Interviewer: The target is a bacteriophage protein from Pseudomonadota: MSIEFEIADHRYRAEKLDAFKQLHVSRKIAPIVPKLLPMFIKFAGNADSLKDDLAGMAEAFEPLAQALAEMPDADCEYVFNACLGVVMRNQQGNWASIWSQSAKSLMFDDIDLGQMTQITVKVIWDSLGAFIRGILASPPGSQAAALNG

The starting design is an 82-residue minibinder: SNNLSEEEKRERRVDFFMEIVVYFPFLVYLLQKKPTGSIEDYMKIFDEFLDKYEKELKEAGLDKEDLKKKFKEEVEEVFANQ

The two are predicted to dock like this:
């Protein structure tokens, strides 16, 4: 199952991360998630005005963008490779990958860091949202054993 | 703009909180607590989570009891479908 979204007048399509990648991505960003909780809670309080403030949504994700970009080690590389690696962009009717796994770089030079991170966050939210709902639907013993190893 | 009642605004904030806070960041918090997987344990962990961020929740206009009620309904619905 895939999602489609639009950023800066380009259409993107992303597949879901598999469950193993969902687990590893969530574990790698777990140290930064508590730092962002006040921002997400504040953003939730503004839900009734969000439709008119797309710039506000970009600002709400900026601390996550900075935290991801400031992870210069294997964790940051894993997260971006995993998330960007399932994304394609529509190029005049054809879907082209946006990320090279071997070069560890973007395939399009018009995608800046902000857009790259926004794409990554959309993949994370979509994939981990499904993952969370799947965990809640599973038998309690299975959830704990699977997640804790 | 529109003329949403105060109760409708509260419900939208609760629903949005569930989508952006509960369904991802709370899972990370929950995993760190090593839950037993019972409804009672999930509600206890959720209550502790909300207490930790009580100041932020008040500033955002999010009522702790509304959030607990909504989370309980969702967890109970999941268990009822098992």
């Amino acid at each position: 199952m895939s999602i489609e979204f639009e950023i800066a007048d380009h259409r993107y399509r992303a597949e879901k991360l598999d469950a193993f990648k969902q687990l590893h991505v969530s574990r790698k960003i777990a140290p930064i998630v508590p730092k962002l909780l006040p921002m997400f809670i504040k953003f939730a309080g503004n839900a009734d005005s969000l439709k008119d403030d797309l710039a506000g949504m970009a600002e709400a994700f900026e601390p996550l963008a900075q935290a991801l970009a400031e992870m210069p080690d294997a964790d940051c590389e894993y997260v971006f490779n995993a998330c960007l690696g399932v994304v394609m962009r529509n190029q005049q009717g054809n879907w082209a990958s946006i990320w090279s796994q071997s070069a560890k770089s973007l395939m399009f030079d018009d995608i800046d860091l902000g857009q790259m991170t926004q794409i990554t966050v959309k993949v994370i939210w979509d994939s981990l949202g499904a993952f969370i709902r799947g965990i809640l639907a599973s038998p309690p013993g299975s959830q704990a054993a699977a997640l804790n190893g | 703009s529109n003329n949403l009642s105060e109760e409708e605004k509260r419900e939208r904030r609760v629903d949005f909180f569930m989508e952006i806070v509960v369904y991802f960041p709370f899972l990370v918090y929950l995993l760190q607590k090593k839950p037993t997987g019972s409804i009672e344990d999930y509600m206890k962990i959720f209550d502790e989570f909300l207490d930790k961020y009580e100041k932020e929740l008040k500033e955002a206009g999010l009522d702790k009891e509304d959030l607990k009620k909504k989370f309980k309904e969702e967890v109970e619905e999941v268990f009822a479908n098992q």

How does it sit?

Designer: The binder's first two helices and their connecting loop lie against a largely hydrophobic surface, including target Val33, Leu37, Phe40, Trp125 and Leu128. Its third helix covers target Ile41, and its tail reaches target Ala137. All structures and outcomes here are computed predictions, not laboratory measurements.

Interviewer: What happens with Ile20 to Leu and Lys34 to Ser in the binder?

Designer: The prediction is essentially unchanged. In the first helix, Ile20 touches target Phe40, Phe43 and Ala44. Leucine, equally greasy but differently branched, gives up Phe40. Binder loop position 34 makes no lasting contact either way. The start remains the working design.

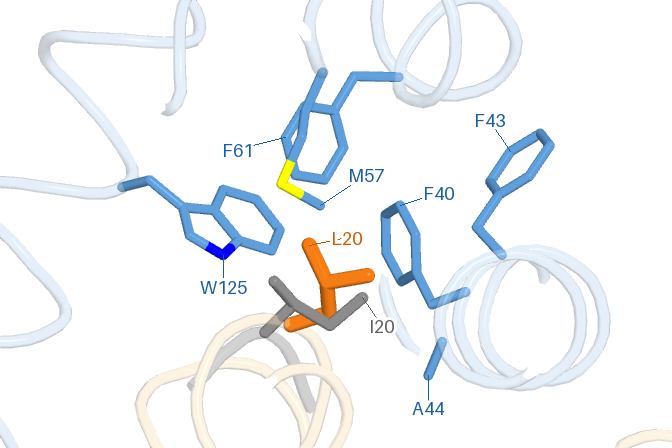
Ile20 to Leu, with the old side chain gray, the new one orange, and target residues including Phe40, Phe43 and Ala44 blue. These views use one predicted model apiece and draw its polar contacts as dashes; some don't hold up in repeat predictions, and the text doesn't count them.

Interviewer: And Leu31 to Tyr with Asp63 to Ser?

Designer: That is a predicted loss. Leu31, in the second helix, rests against target Leu147, while binder Asp63 lies in a loop with no regular target partner. The variant cannot be placed reliably, so contacts don't reveal which change hurts.

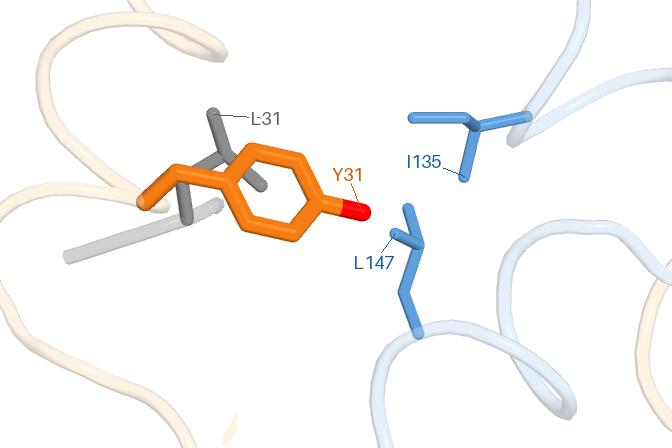
Leu31 to Tyr, with target Ile135 and Leu147.

Interviewer: What about Arg13 to Ile and Phe17 to Leu?

Designer: They bring a large predicted loss. These first-helix residues originally cover target Gly45 and Ala44, respectively. Shorter side chains may struggle to reach such small residues, but there is no dependable model of the variant to confirm that.

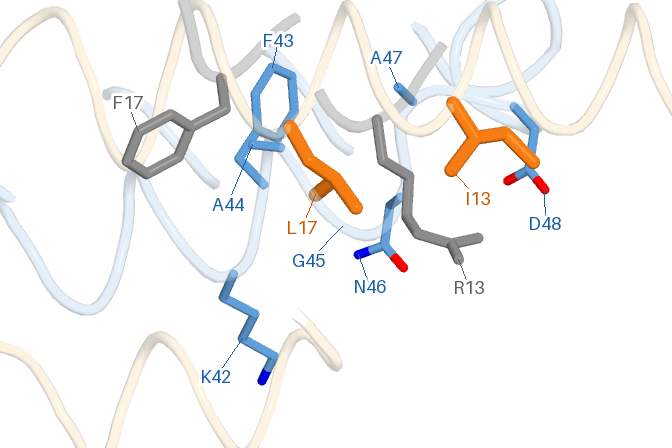
Arg13 to Ile and Phe17 to Leu, laid onto the earlier design's pose, with target Ala44, Gly45 and Asp48.

Interviewer: How does Tyr23 to Pro fare with Gln32 to Lys?

Designer: The pair comes out as a predicted loss. The binder's loop tyrosine lies against target Arg133, and its second-helix glutamine grazes target Ala30. Proline restricts the backbone and lysine adds a charge, but the resulting placement is uncertain and their effects can't be separated.

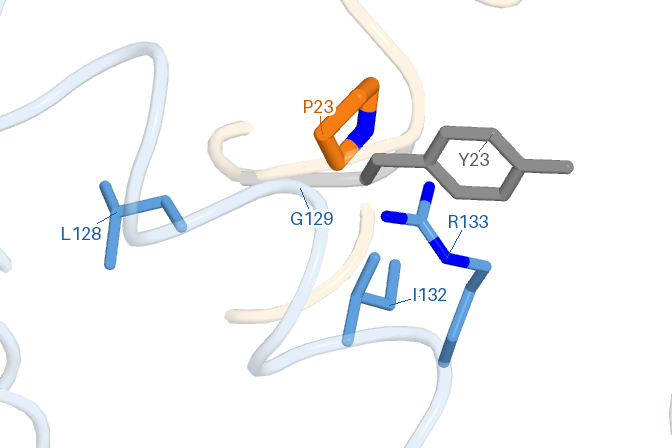
Tyr23 to Pro, with target Leu128, Gly129, Ile132 and Arg133.

Interviewer: Take Phe17 to Ile and Phe79 to Tyr.

Designer: The predicted loss is large, with no trustworthy pose. Binder Phe17 had met target Ala44, whereas Phe79, in the fourth helix, had no stable contact. Both steps replacing Phe17 fare badly, suggesting its ring matters, though neither isolates it.

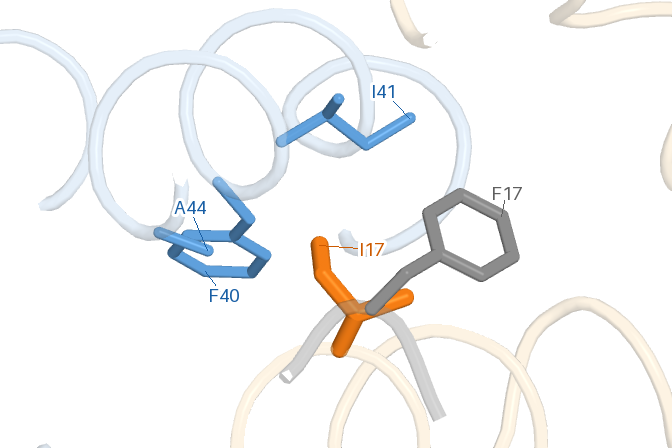
Phe17 to Ile, with target Phe40, Ile41 and Ala44.

Interviewer: What does Tyr23 to Phe do alone?

Designer: It leaves the prediction about level. The ring still leans on target Arg133, so the hydroxyl seems dispensable. Elsewhere, the second helix picks up target Pro34 and Leu37 while the third loses some contact with Leu37 and Ile41. Tyrosine stays.

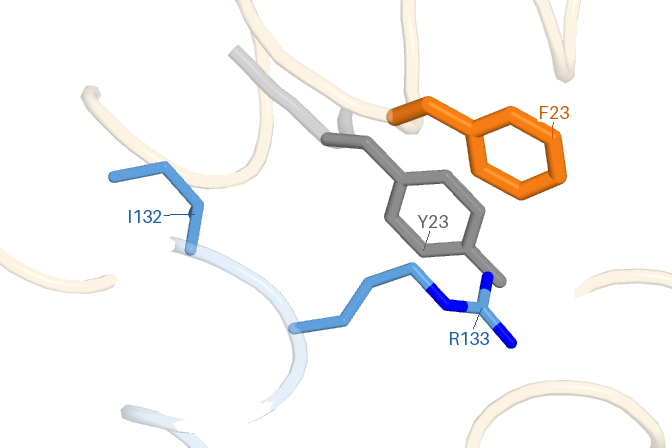
Tyr23 to Phe, with target Ile132 and Arg133.

Interviewer: And Ile20 to Met together with Phe24 to Val?

Designer: Neither a gain nor a loss is predicted. Methionine keeps target Phe40 and trades Phe43 and Ala44 for Phe61. In the binder's loop, Phe24 reaches target Ile29, Val33, Ile124, Trp125 and Leu128; the smaller valine retains only Trp125 and Leu128. The changes could be neutral or could offset each other, and the pair is not kept.

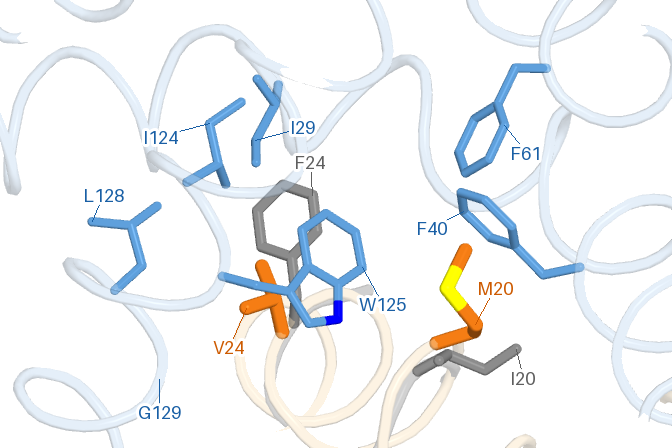
Phe24 to Val and Ile20 to Met, with target Phe40, Phe61, Trp125 and Leu128.

Interviewer: What comes of Lys9 to Arg and Gln32 to Leu?

Designer: Predicted binding hardly moves. Arginine, in the first helix, settles against the oppositely charged target Asp48, and leucine against target Ala30, where the old residues only brushed them. Binder Phe16 and Glu56 lose contacts, however, perhaps cancelling any benefit. The working design is still the start.

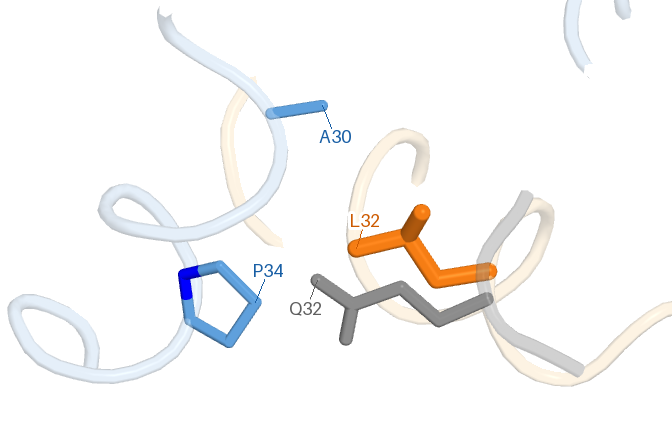
Gln32 to Leu, with target Ala30 and Pro34.

Interviewer: How about Glu19 to Met and Leu57 to Asn?

Designer: This step gives a large predicted loss. Glu19, in the first helix, only skims target Trp125, but Leu57, in the third, helps cover target Ile41. Polar asparagine plausibly suits that greasy spot poorly, although the variant has no reliable pose and methionine may share the blame.

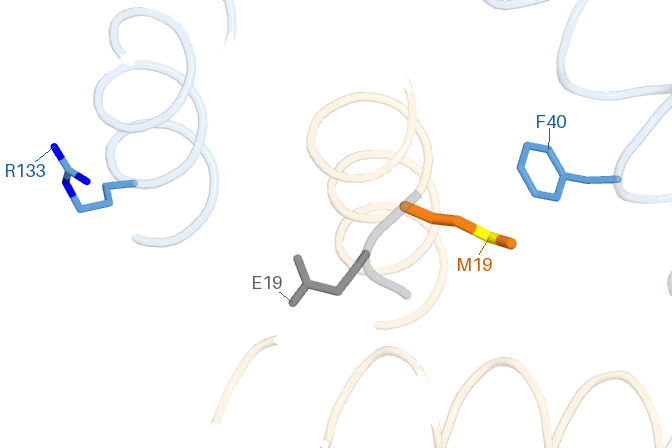
Glu19 to Met, with target Phe40 and Arg133.

Interviewer: And Phe16 to Ala with Phe24 to Val?

Designer: That is a predicted gain, and both enter the working design. In the first helix, Phe16 spanned target Phe43, Ala44, Ala47 and Leu50; alanine touches just Ala44. Binder Val24 sits against target Ile124, Trp125 and Leu128. Shrinking contacts don't explain a gain, though shedding bulky rings may let the binder seat more comfortably.

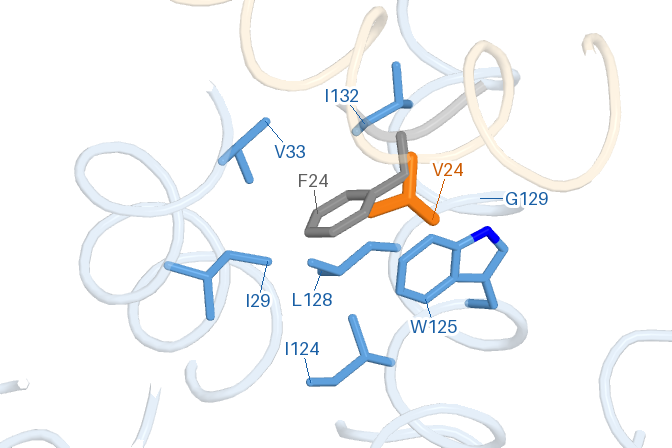
Phe24 to Val, with target Ile124, Trp125 and Leu128.

Interviewer: On that background, what does Tyr23 to Pro do?

Designer: It yields a predicted gain and is kept. The tyrosine now only grazes target Leu128, Gly129 and Arg133, whereas proline lies against target Trp125. Proline pairs well with aromatic rings and may also steady the loop. Its earlier loss came alongside Lys32, with Phe16 and Phe24 still in the binder, so context appears to matter.

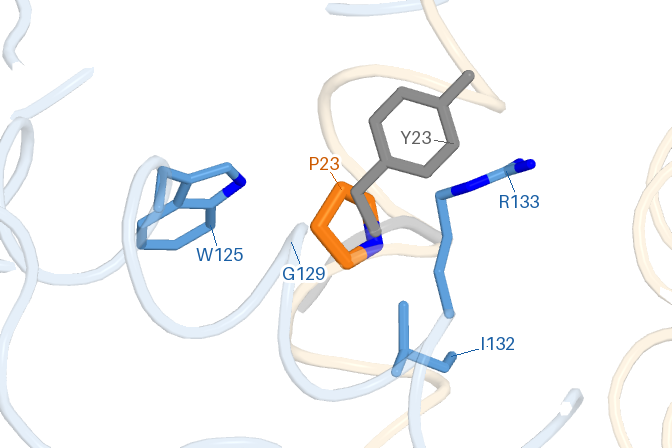
Tyr23 to Pro, with target Trp125, Gly129, Ile132 and Arg133.

Interviewer: What about Val24 to Phe, restoring the ring?

Designer: A large loss is predicted, so valine stays. Valine touches target Trp125 and Leu128; phenylalanine keeps Leu128 and reaches Ile29 and Val33, but leaves Trp125. This step isolates position 24: with Ala16 and Pro23 in the binder, the compact side chain seems to fit much better.

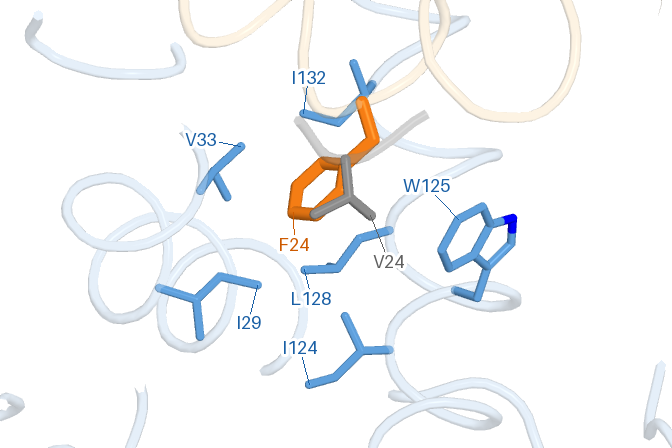
Val24 to Phe, with target Ile29, Val33, Trp125 and Leu128.

Interviewer: And Leu31 to Pro with Pro35 to Ala?

Designer: Together they cause a large predicted loss. Both old residues touch target Leu147, and neither replacement holds any target contact. Proline lacks the backbone hydrogen that helices use, so it may distort the second helix, while alanine may loosen the following loop. Either could be responsible.

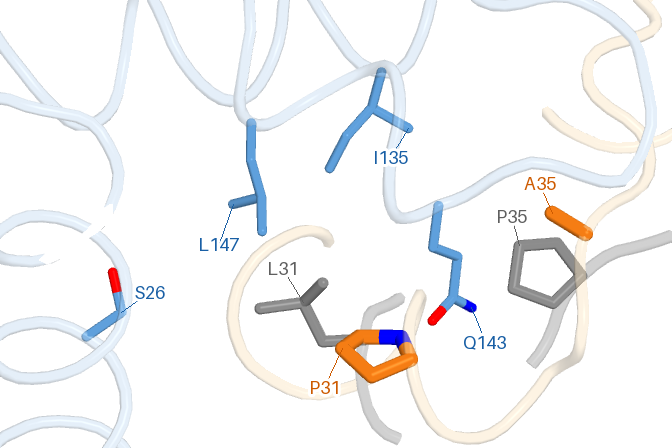
Leu31 to Pro and Pro35 to Ala, with target Ile135, Gln143 and Leu147.

Interviewer: How does Leu27 to Lys turn out?

Designer: As a predicted loss. From the second helix, leucine nestles against target Leu128, Phe131 and Ile132. Lysine exchanges Leu128 for Ile135 and brings a charge among nonpolar side chains, where shedding its surrounding water is probably costly.

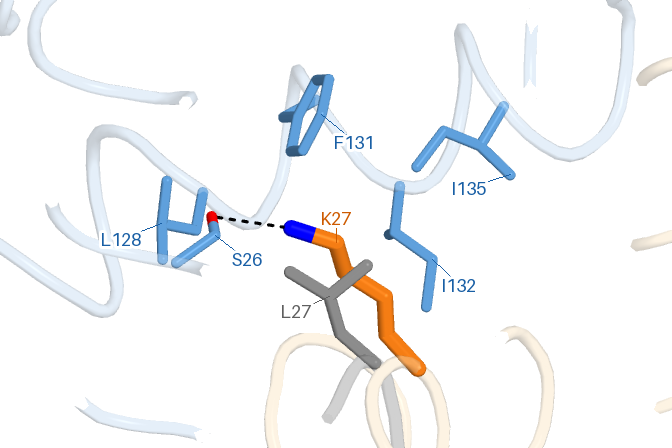
Leu27 to Lys, with target Leu128, Phe131, Ile132 and Ile135.

Interviewer: What happens with Val28 to Ile and Phe79 to Arg?

Designer: The predicted gain is large, and both are carried forward. In the second helix, isoleucine keeps valine's contacts with target Ala30 and Val33 and, being a carbon larger, also reaches Ile29. Binder Phe79 scarcely met target Leu136; arginine hydrogen-bonds to the backbone of target Leu136 and Ser138 and rests on Ala137. A target helix ends there, and exposed carbonyls at such ends suit arginine. Contacts with target Gln143 and Leu147 fall away. Neither change can be credited alone.

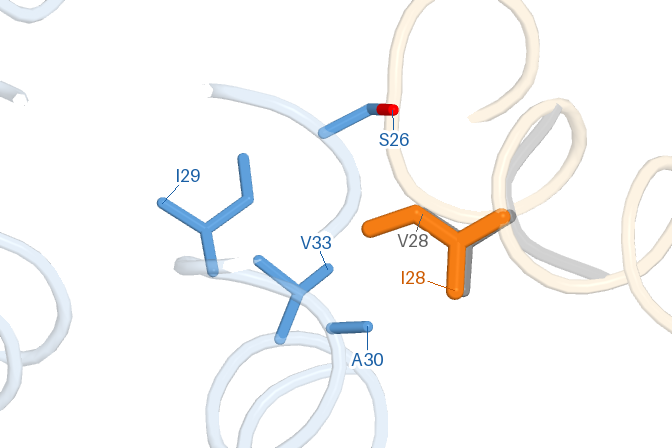
Val28 to Ile, with target Ser26, Ile29, Ala30 and Val33.

Interviewer: And Val21 to Met?

Designer: There is no clear predicted difference. This first-helix valine already touches target Leu37 and Phe40. Methionine extends to target Ile41 as well, but binder Ile20 loses target Met57. The added reach appears to buy little, so valine remains.

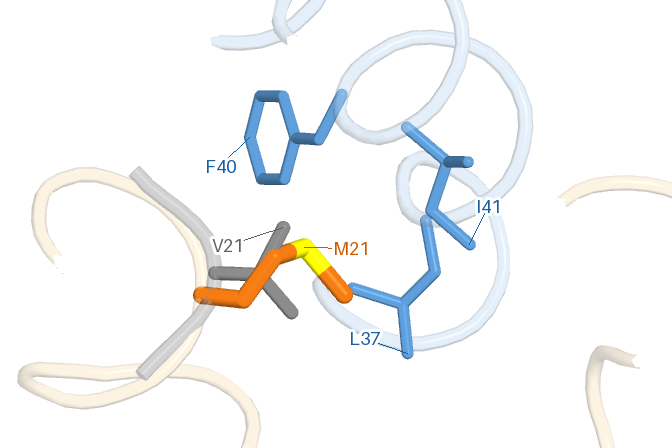
Val21 to Met, with target Leu37, Phe40 and Ile41.

Interviewer: What about Ile28 to Tyr?

Designer: It registers a predicted loss. Tyrosine keeps target Ala30 and Val33, adds Pro34 and hydrogen-bonds to the backbone of Ser26, but gives up Ile29. Binder Ile20, Val21 and Leu27 also lose contacts, suggesting the ring disturbs neighboring packing more than its hydrogen bond repays.

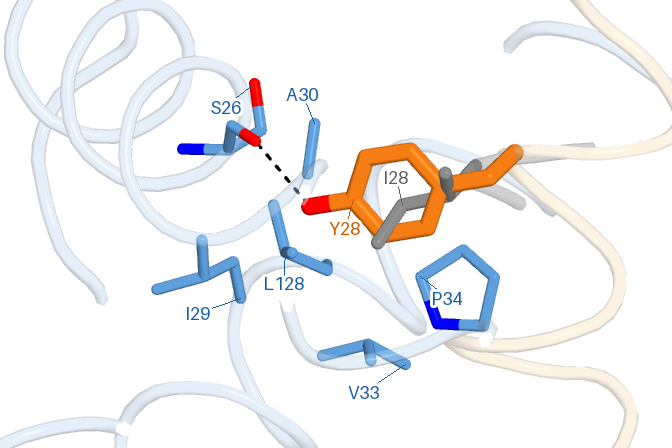
Ile28 to Tyr, with target Ser26, Ile29, Ala30, Val33 and Pro34.

Interviewer: Which design comes out best overall?

Designer: The one combining Phe16 to Ala, Tyr23 to Pro, Phe24 to Val, Val28 to Ile and Phe79 to Arg. It shows a large predicted gain over the start, with a confidently modelled interface. Its sequence is: SNNLSEEEKRERRVDAFMEIVVPVPFLIYLLQKKPTGSIEDYMKIFDEFLDKYEKELKEAGLDKEDLKKKFKEEVEEVRANQ

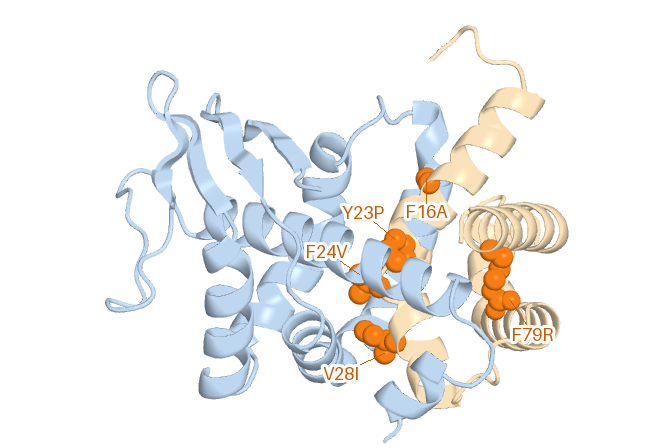
The whole final complex, with the target pale blue, the binder pale orange and side chains that differ from the start as orange spheres.

Interviewer: So what does this target want from a binder?

Designer: The predictions favor a center of compact hydrophobic side chains. Binder Pro23 and Val24 meet target Trp125, while binder Ile20, Val21 and Pro25 cover target Phe40. Binder Leu27 lies against target Leu128, Phe131 and Ile132, and binder Ile28 against target Ile29, Ala30 and Val33.

Around that center, they favor binder Ala16 facing target Ala44, binder Arg79 bonding to the target backbone, and keeping the binder's Arg13, Phe17 and Leu57, though all that evidence comes from paired changes.

They disfavor aromatic bulk at binder positions 24 and 28 in this final setting, lysine at 27 and, less certainly, proline at 31. Extra contacts alone need not bring a predicted gain; a side chain seems to do best when it fills its own space and lets its neighbors keep theirs.